User: A tryptophan sits one helical turn from another at the binding site of this target, an N-acetyltransferase domain-containing protein. How does a minibinder meet that pair?

Target: MLPTYDAVMVPPSTARLRFRQMTEDDLDVMADLLGDPRVMEFYPSPKTREAARAWIEWNEANYAAHGYGLWIVEDHNNTFIGDCGLTWQQVCGRRELEVGYHVRTELQGRGLATEAAAACRDHARSIGVEHLVAIIHPENVRSQRVAVKIGLSLEAEDSTGGMRRLVYGGNL

Starting binder: MSPIERLKQRIIDLFIRLISEGKIDSLEDLMKFAKEVNKKINDDKFPEFYEQLMNMFFRHQIQN

A model of the two together, with the target as the first chain:
């Protein structure tokens, strides 16, 4: 009876950006994004096309289960920018909602990740989320700056599995 | 923590380490790991725990 979250509940458009759900039609742009070593600088390796397909399917499952996930981010001319959104994560022994963001290399340095992440933060607030985190590699200064610009502050470090990450967080 | 929660935490530590070592690097690897975990935990909250492993898999594949 009720529609799932697949068509209705994305963050509102911003001055430069709009959001939509990922589908299998986005495989080429997502494979290019996640396969770019500059986007994936702090990751073990860029993702294969098969891994990008799994990423899309994971987010489709998130939309169905929660009404959110990582969304496609485009400008108002339908130019692909990257992805950004909200996923549940286990960190510091707790379940936390994380904002994640990836922007095409050619488009970085223009405040687009901050604009997208802020819209996702506001969306999380509007749907009743009380606390938001960003989980970030200690050397990823760019992503840390985005977290600070959207009002998150360093709350903790997580070293699960020997992998140190910074946990920025804030109440909404 | 309860005994089951301690076990889950040890499983999470192992899982993240295997991801970082490249021994879990595909959805197939995740599903094989999850199958073994299900045999050991065998409780009614395993679907919730599996979702946690899935989310961490995608998160830690990115952050390693």
């Amino acid at each position: 009876m009720l529609p799932t979250y697949d068509a209705v509940m994305v963050p509102p458009s911003t001055a430069r950006l709009r959001f939509r759900q990922m589908t299998e039609d986005d495989l080429d742009v997502m494979a290019d994004l996640l396969g770019d070593p500059r986007v994936m600088e702090f990751y073990p390796s860029p993702k294969t096309r098969e891994a990008a397909r799994a990423w899309i399917e994971w987010n489709e499952a998130n939309y169905a289960a929660h009404g959110y996930g990582l969304w496609i981010v485009e400008d108002h001319n339908n130019t692909f920018i990257g992805d950004c959104g909200l996923t549940w994560q286990q960190v510091c022994g707790r379940r936390e909602l994380e904002v994640g963001y990836h922007v095409r290399t050619e488009l970085q340095g223009r405040g687009l990740a901050t604009e997208a992440a802020a819209a996702c933060r506001d969306h999380a607030r509007s749907i009743g989320v009380e606390h938001l985190v960003a989980i970030i590699h200690p050397e990823n200064v760019r992503s840390q700056r985005v977290a600070v610009k959207i009002g998150l502050s360093l709350e903790a470090e997580d070293s699960t599995g020997g992998m140190r990450r910074l946990v920025y967080g804030g109440n909404l | 923590m309860s005994p089951i929660e301690r076990l889950k935490q040890r499983i999470i530590d192992l899982f993240i380490r295997l991801i970082s070592e490249g021994k879990i690097d595909s959805l197939e690897d995740l599903m094989k790991f999850a199958k073994e975990v299900n045999k050991k935990i065998n409780d009614d909250k395993f679907p919730e725990f599996y979702e946690q492993l899935m989310n961490m898999f995608f998160r830690h594949q990115i952050q390693n």

Advisor: The binder's third helix lays Phe58 against both rings, target Trp55 and Trp58. Its first helix rests on the target loop from Thr160 to Met163, and its tail reaches target Tyr43. All structures and binding effects here are computed predictions rather than measurements. Each mutant is built on, and compared with, the running best.

User: What does Arg59Met do in the binder's third helix?

Advisor: The mutant is predicted to bind better and becomes the running best. Arginine forms a salt bridge with target Glu98 but also lies near the positive Arg165. The binder shifts, and methionine settles against target Trp55, Trp58 and His102. A flexible, nonpolar chain probably suits those rings, and it removes the charge repulsion.

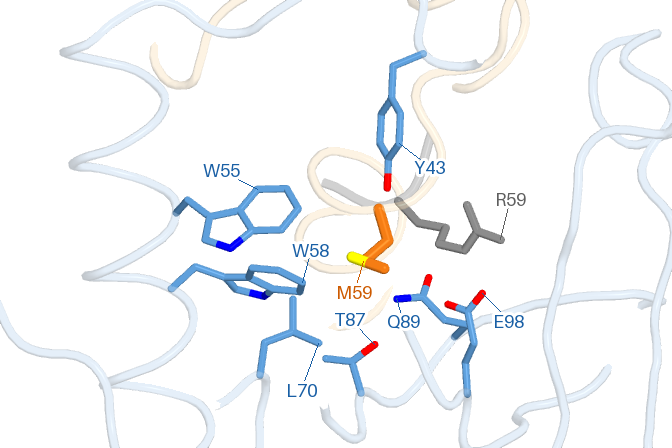
Arg59Met near target Trp55, Trp58 and Glu98, with the old side chain gray, the new one orange and target residues blue. Throughout, dashed lines are the polar contacts of just the one model drawn; only those that persist from model to model count as bonds in the text.

User: And Ile62Phe, in the tail?

Advisor: Predicted binding is about the same, so isoleucine stays. The binder moves, trading isoleucine's contact with target Met163 for ring contacts with Leu34, Lys47, Ala51 and Trp55. Binder Met59 leaves its aromatic partners, which may cancel the gain.

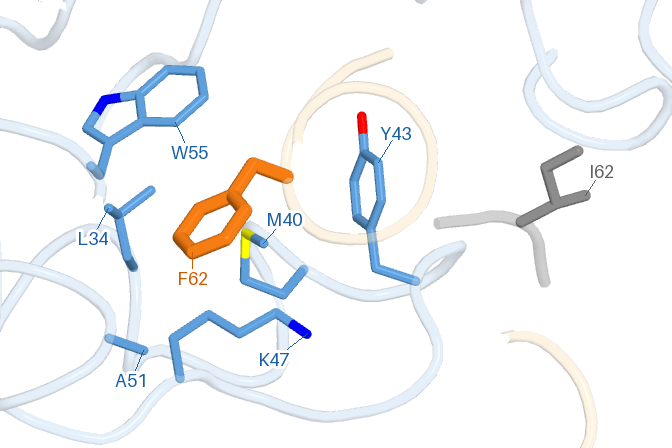
Ile62Phe, with the old binder laid onto the new pose, near target Leu34, Lys47 and Trp55.

User: What about Ile16Val in the first helix with Met56Gln in the third?

Advisor: The predicted effect is negative. Valine keeps isoleucine's target partners, Thr160, Gly161 and Met163, and glutamine turns a faint contact into a hydrogen bond to the backbone of target Gln90. However, the binder shifts and its Met59 leaves both tryptophans. Either substitution could be responsible.

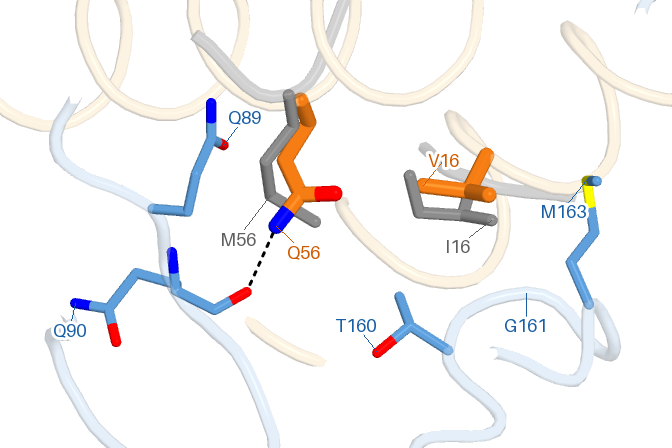
Ile16Val and Met56Gln beside target Gln90, Thr160 and Met163.

User: How does Gln63Leu fare in the tail?

Advisor: It is predicted to bind worse. Both side chains only graze the target around Phe42 and His137, so leucine appears to give up a polar group without finding a nonpolar pocket. Binder Ile16 also loses target Met163, and binder Asn55 its packing against target Trp88.

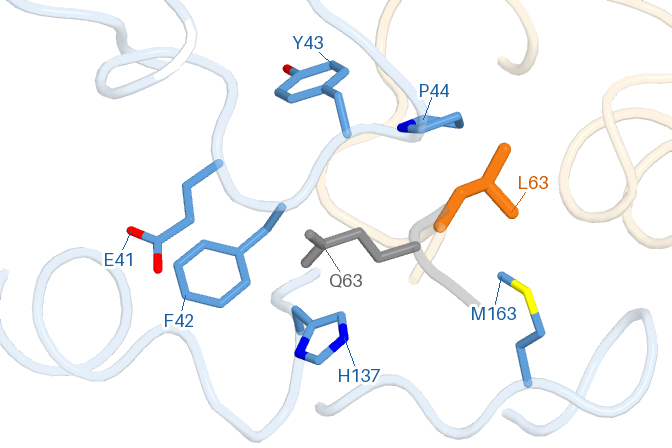
Gln63Leu near target Phe42, Tyr43 and His137.

User: What happens with Glu51Lys, in the third helix?

Advisor: A large negative effect is predicted. Glutamate hydrogen-bonds to target His66, and lysine reverses the charge and cannot accept such a bond. That may explain the loss, but the mutant's placement is too uncertain to read its contacts.

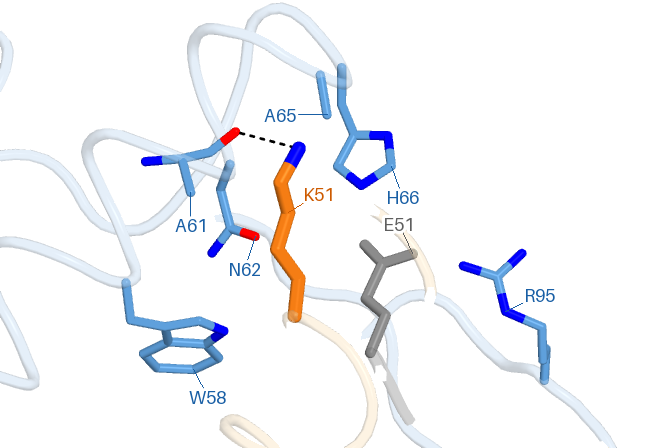
Glu51Lys near target Asn62, His66 and Arg95.

User: And Ser20Lys, in the first helix?

Advisor: This mutant is predicted to bind worse. The small serine fits against target Met163, whereas lysine only brushes Gly161 and Gly162. A long, charged chain seems a poor match for this close approach to the loop.

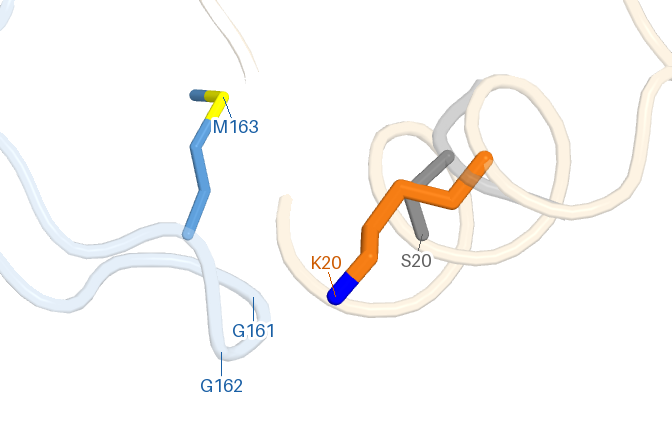
Ser20Lys beside target Gly161, Gly162 and Met163.

User: What does Gln61Met do in the tail?

Advisor: It is predicted to bind far worse. Glutamine lies against target Tyr43, while methionine moves to Lys47 and Ala51. The binder shifts, pulling its Met59 off both tryptophans, and the new contacts apparently cannot make up for that.

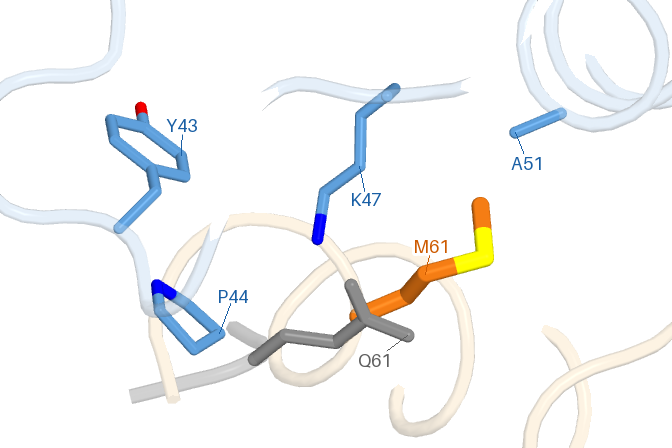
Gln61Met near target Tyr43, Lys47 and Ala51.

User: What about Leu27Asn, in the second helix, together with Gln63Lys?

Advisor: For the pair, the predicted effect is negative. Where leucine only skims target Ala54, asparagine rests on it and hydrogen-bonds to Glu57. Lysine bonds to the backbone of target Glu41 and contacts Pro44. These added contacts do not explain the loss.

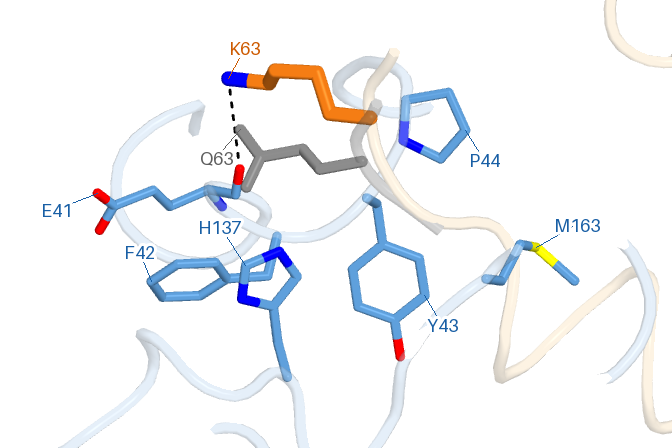
Gln63Lys near target Glu41, Phe42 and Pro44.

User: How does Glu51Gln compare with the running best?

Advisor: It is predicted to bind worse. Glutamine is nearly the same shape but uncharged, and it loses the hydrogen bond to target His66, making only light contact with Trp58 and Asn62. The carboxylate is probably the better partner for that histidine.

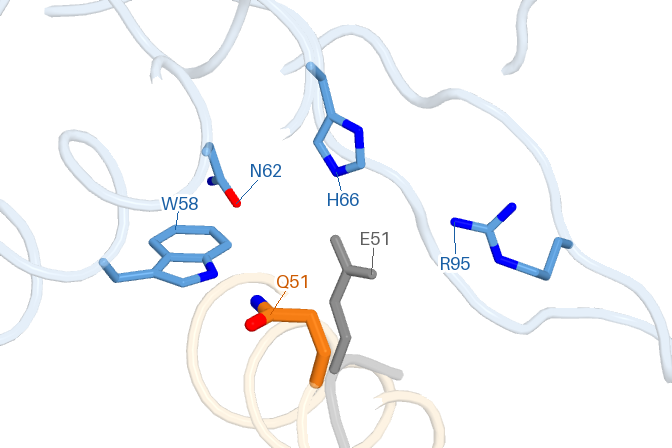
Glu51Gln near target Trp58, Asn62 and His66.

User: And Phe58Trp, in the third helix?

Advisor: The predicted effect is strongly negative. Phenylalanine fits against target Ala54, Trp55 and Trp58. The larger double ring may not fit there, though the mutant has no reliable modelled position to confirm this.

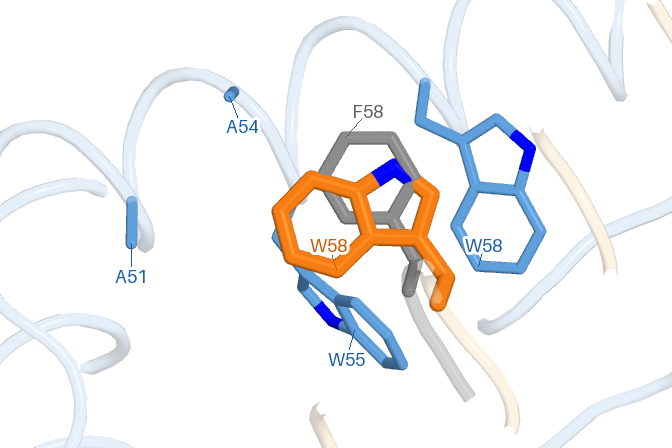
Phe58Trp beside target Ala54, Trp55 and Trp58.

User: What does Glu51Phe do?

Advisor: This mutant is predicted to bind far worse. A bulky, rigid ring cannot reproduce glutamate's hydrogen bond to target His66. How the mutant sits is uncertain, so any crowding is only a guess.

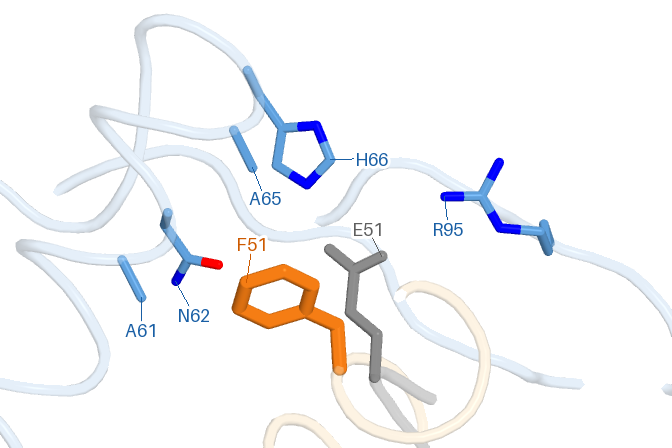
Glu51Phe near target Ala61, Asn62 and His66.

User: What about Leu27Ile with Glu51Met?

Advisor: Predicted binding is essentially unchanged, and neither substitution is kept. Isoleucine makes fuller contact with target Ala54, while methionine exchanges the bond to target His66 for packing against Ala61. That bond is therefore not indispensable in the predictions. Nonpolar contact may compensate, from either position or both.

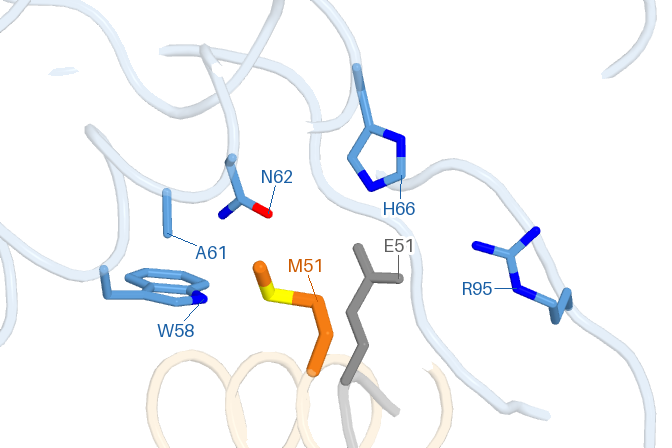
Glu51Met near target Ala61, Asn62 and His66.

User: And Ile12His, in the first helix?

Advisor: A large negative effect is predicted, with no dependable placement for the mutant. Isoleucine only grazes target Gln90 and Thr160, so its interface contacts do not explain this. It may instead support the binder's own fold.

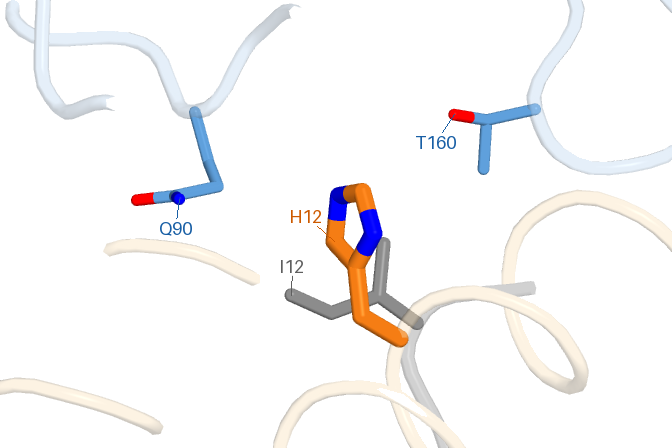
Ile12His near target Gln90 and Thr160.

User: How does Gln63Lys fare by itself?

Advisor: It is predicted to bind better and becomes the running best. In place of glutamine's faint contacts, lysine hydrogen-bonds to the backbone of target Glu41 and lies against Phe42, while its own backbone bonds to Phe42 and His137. A long chain with a positive tip plausibly suits this aromatic and acidic patch. The result also points to Leu27Asn as the cost in the earlier pair.

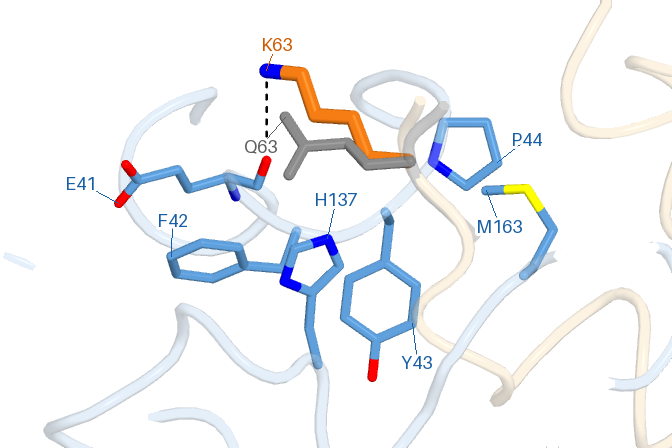
Gln63Lys beside target Glu41, Phe42 and His137.

User: What does Gln61Ser do on that background?

Advisor: The predicted effect is negative. In the running best, glutamine now rests on target Phe42, Tyr43 and His137, and hydrogen-bonds to Asn140 and the His137 backbone. Serine loses both bonds and hardly reaches the rings. Taken with the methionine mutant, this suggests the position needs both length and a polar tip.

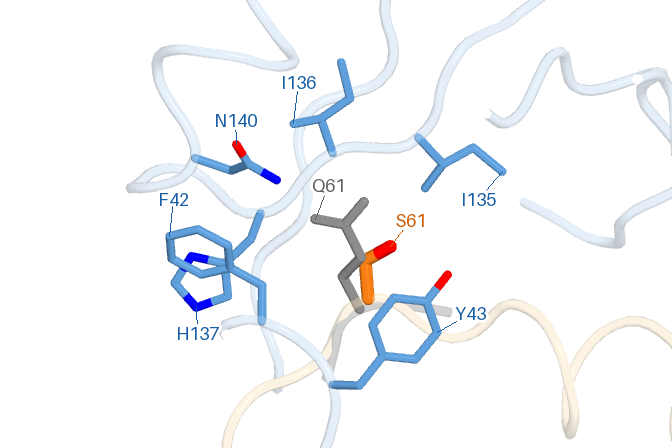
Gln61Ser near target Phe42, His137 and Asn140.

User: And Met59Arg?

Advisor: The reversion is predicted to bind far worse. Arginine regains its salt bridge with target Glu98 but abandons methionine's contacts with Trp55, Trp58, Leu70 and His102. Binder Gln61 also loses its hold on target Phe42, Tyr43 and the His137 backbone. The salt bridge seems worth less than what it displaces.

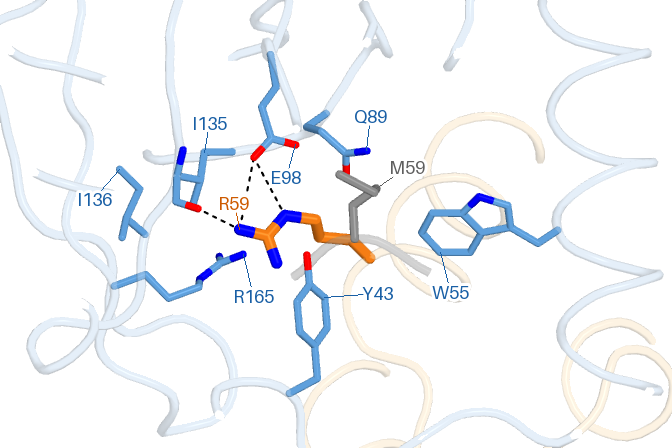
Met59Arg near target Trp55, Glu98 and Arg165.

User: What about Asp13Glu, in the first helix, with Met59Phe?

Advisor: Together they have a strongly negative predicted effect. Glutamate keeps aspartate's bond to the backbone of target Gly161 and adds contact with Thr160. Phenylalanine, like arginine, leaves the tryptophans for target Gln89, Glu98 and Ile135. That makes it the likelier cause, although the two substitutions are not separated.

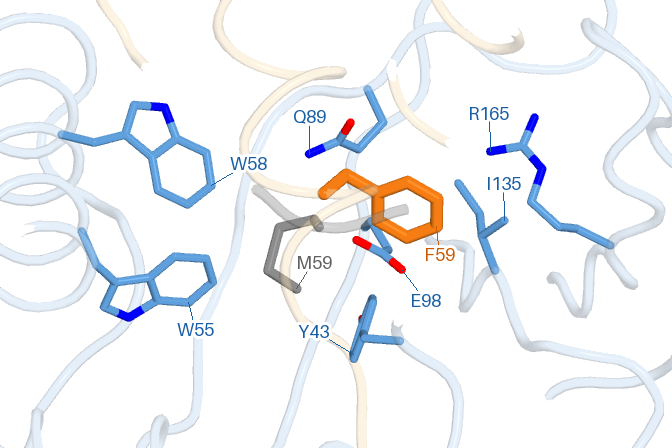
Met59Phe near target Trp55, Gln89 and Ile135.

User: How about Arg17Ile in the first helix with His60Val in the tail?

Advisor: This mutant is predicted to bind far better and becomes the running best. Isoleucine rests on target Gly161, which arginine only skims. Valine gives up histidine's hydrogen bonds to target Gln89 and Arg165 but still lies against Arg165. Binder Gln61 also gains contact with target Ile136, and binder Lys63 a salt bridge with target Glu41. Compact nonpolar side chains may let the binder seat better, but neither substitution can be credited alone.

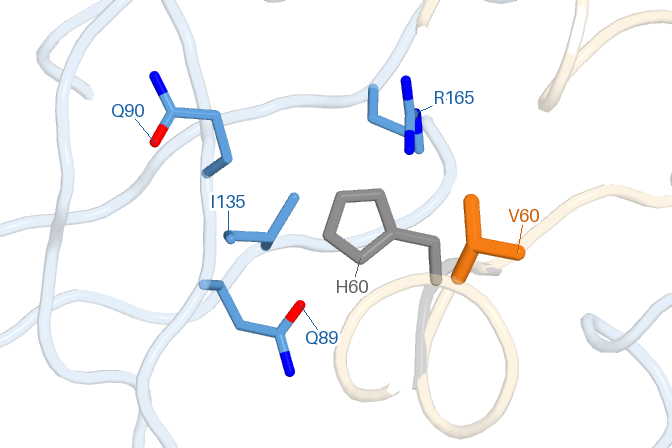
His60Val near target Gln89, Ile135 and Arg165.

User: And Ile16Val with Ile62Phe?

Advisor: The pair is predicted to bind far worse. Valine again keeps the same target partners. Position 62 loses its backbone bond to target Phe42 as the ring moves to Met163 and Arg165, and binder Lys63 loses its salt bridge with target Glu41. The rearranged tail may be the cost, but Ile62Phe alone is neutral on an earlier background, so valine could contribute.

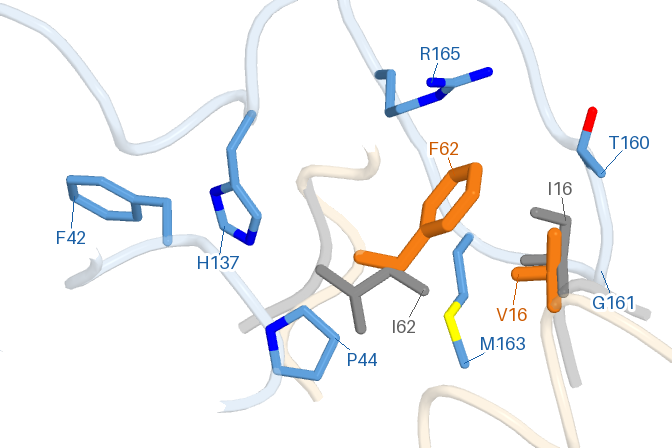
Ile62Phe and Ile16Val near target Phe42, Thr160, Met163 and Arg165.

User: Which design comes out best overall?

Advisor: The one carrying Arg17Ile, Arg59Met, His60Val and Gln63Lys. It is predicted to bind far better than the start, and its interface is modelled with confidence.

Final binder: MSPIERLKQRIIDLFIILISEGKIDSLEDLMKFAKEVNKKINDDKFPEFYEQLMNMFFMVQIKN

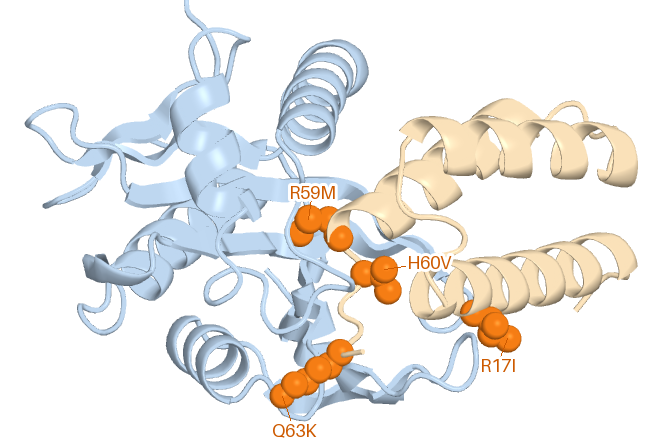
The whole final complex, with the target pale blue, the binder pale orange and side chains that differ from the start as orange spheres.

User: So what does this target want from a binder?

Advisor: The predictions favor nonpolar packing against target Trp55 and Trp58, supplied by binder Phe58 and the flexible Met59. Binder Asn55 adds hydrogen bonds to target Trp58 and the Trp88 backbone. Binder Glu51 suits target His66, though methionine is tolerated there alongside Leu27Ile.

In the tail, they favor long side chains with polar tips: Gln61 for target His137 and Asn140, and Lys63 for target Glu41 and Glu139. Against the target loop from Thr160 to Met163, they favor binder Ile16 and the small Ser20, with Ile17 there and Val60 against target Arg165 supported only as a pair.

They disfavor tryptophan at binder position 58, arginine and probably phenylalanine at 59, and lysine, glutamine or phenylalanine at 51. Also best avoided are histidine at 12, lysine at 20, methionine or serine at 61, leucine at 63, probably asparagine at 27, and substitutions that draw binder Met59 away from the two tryptophans.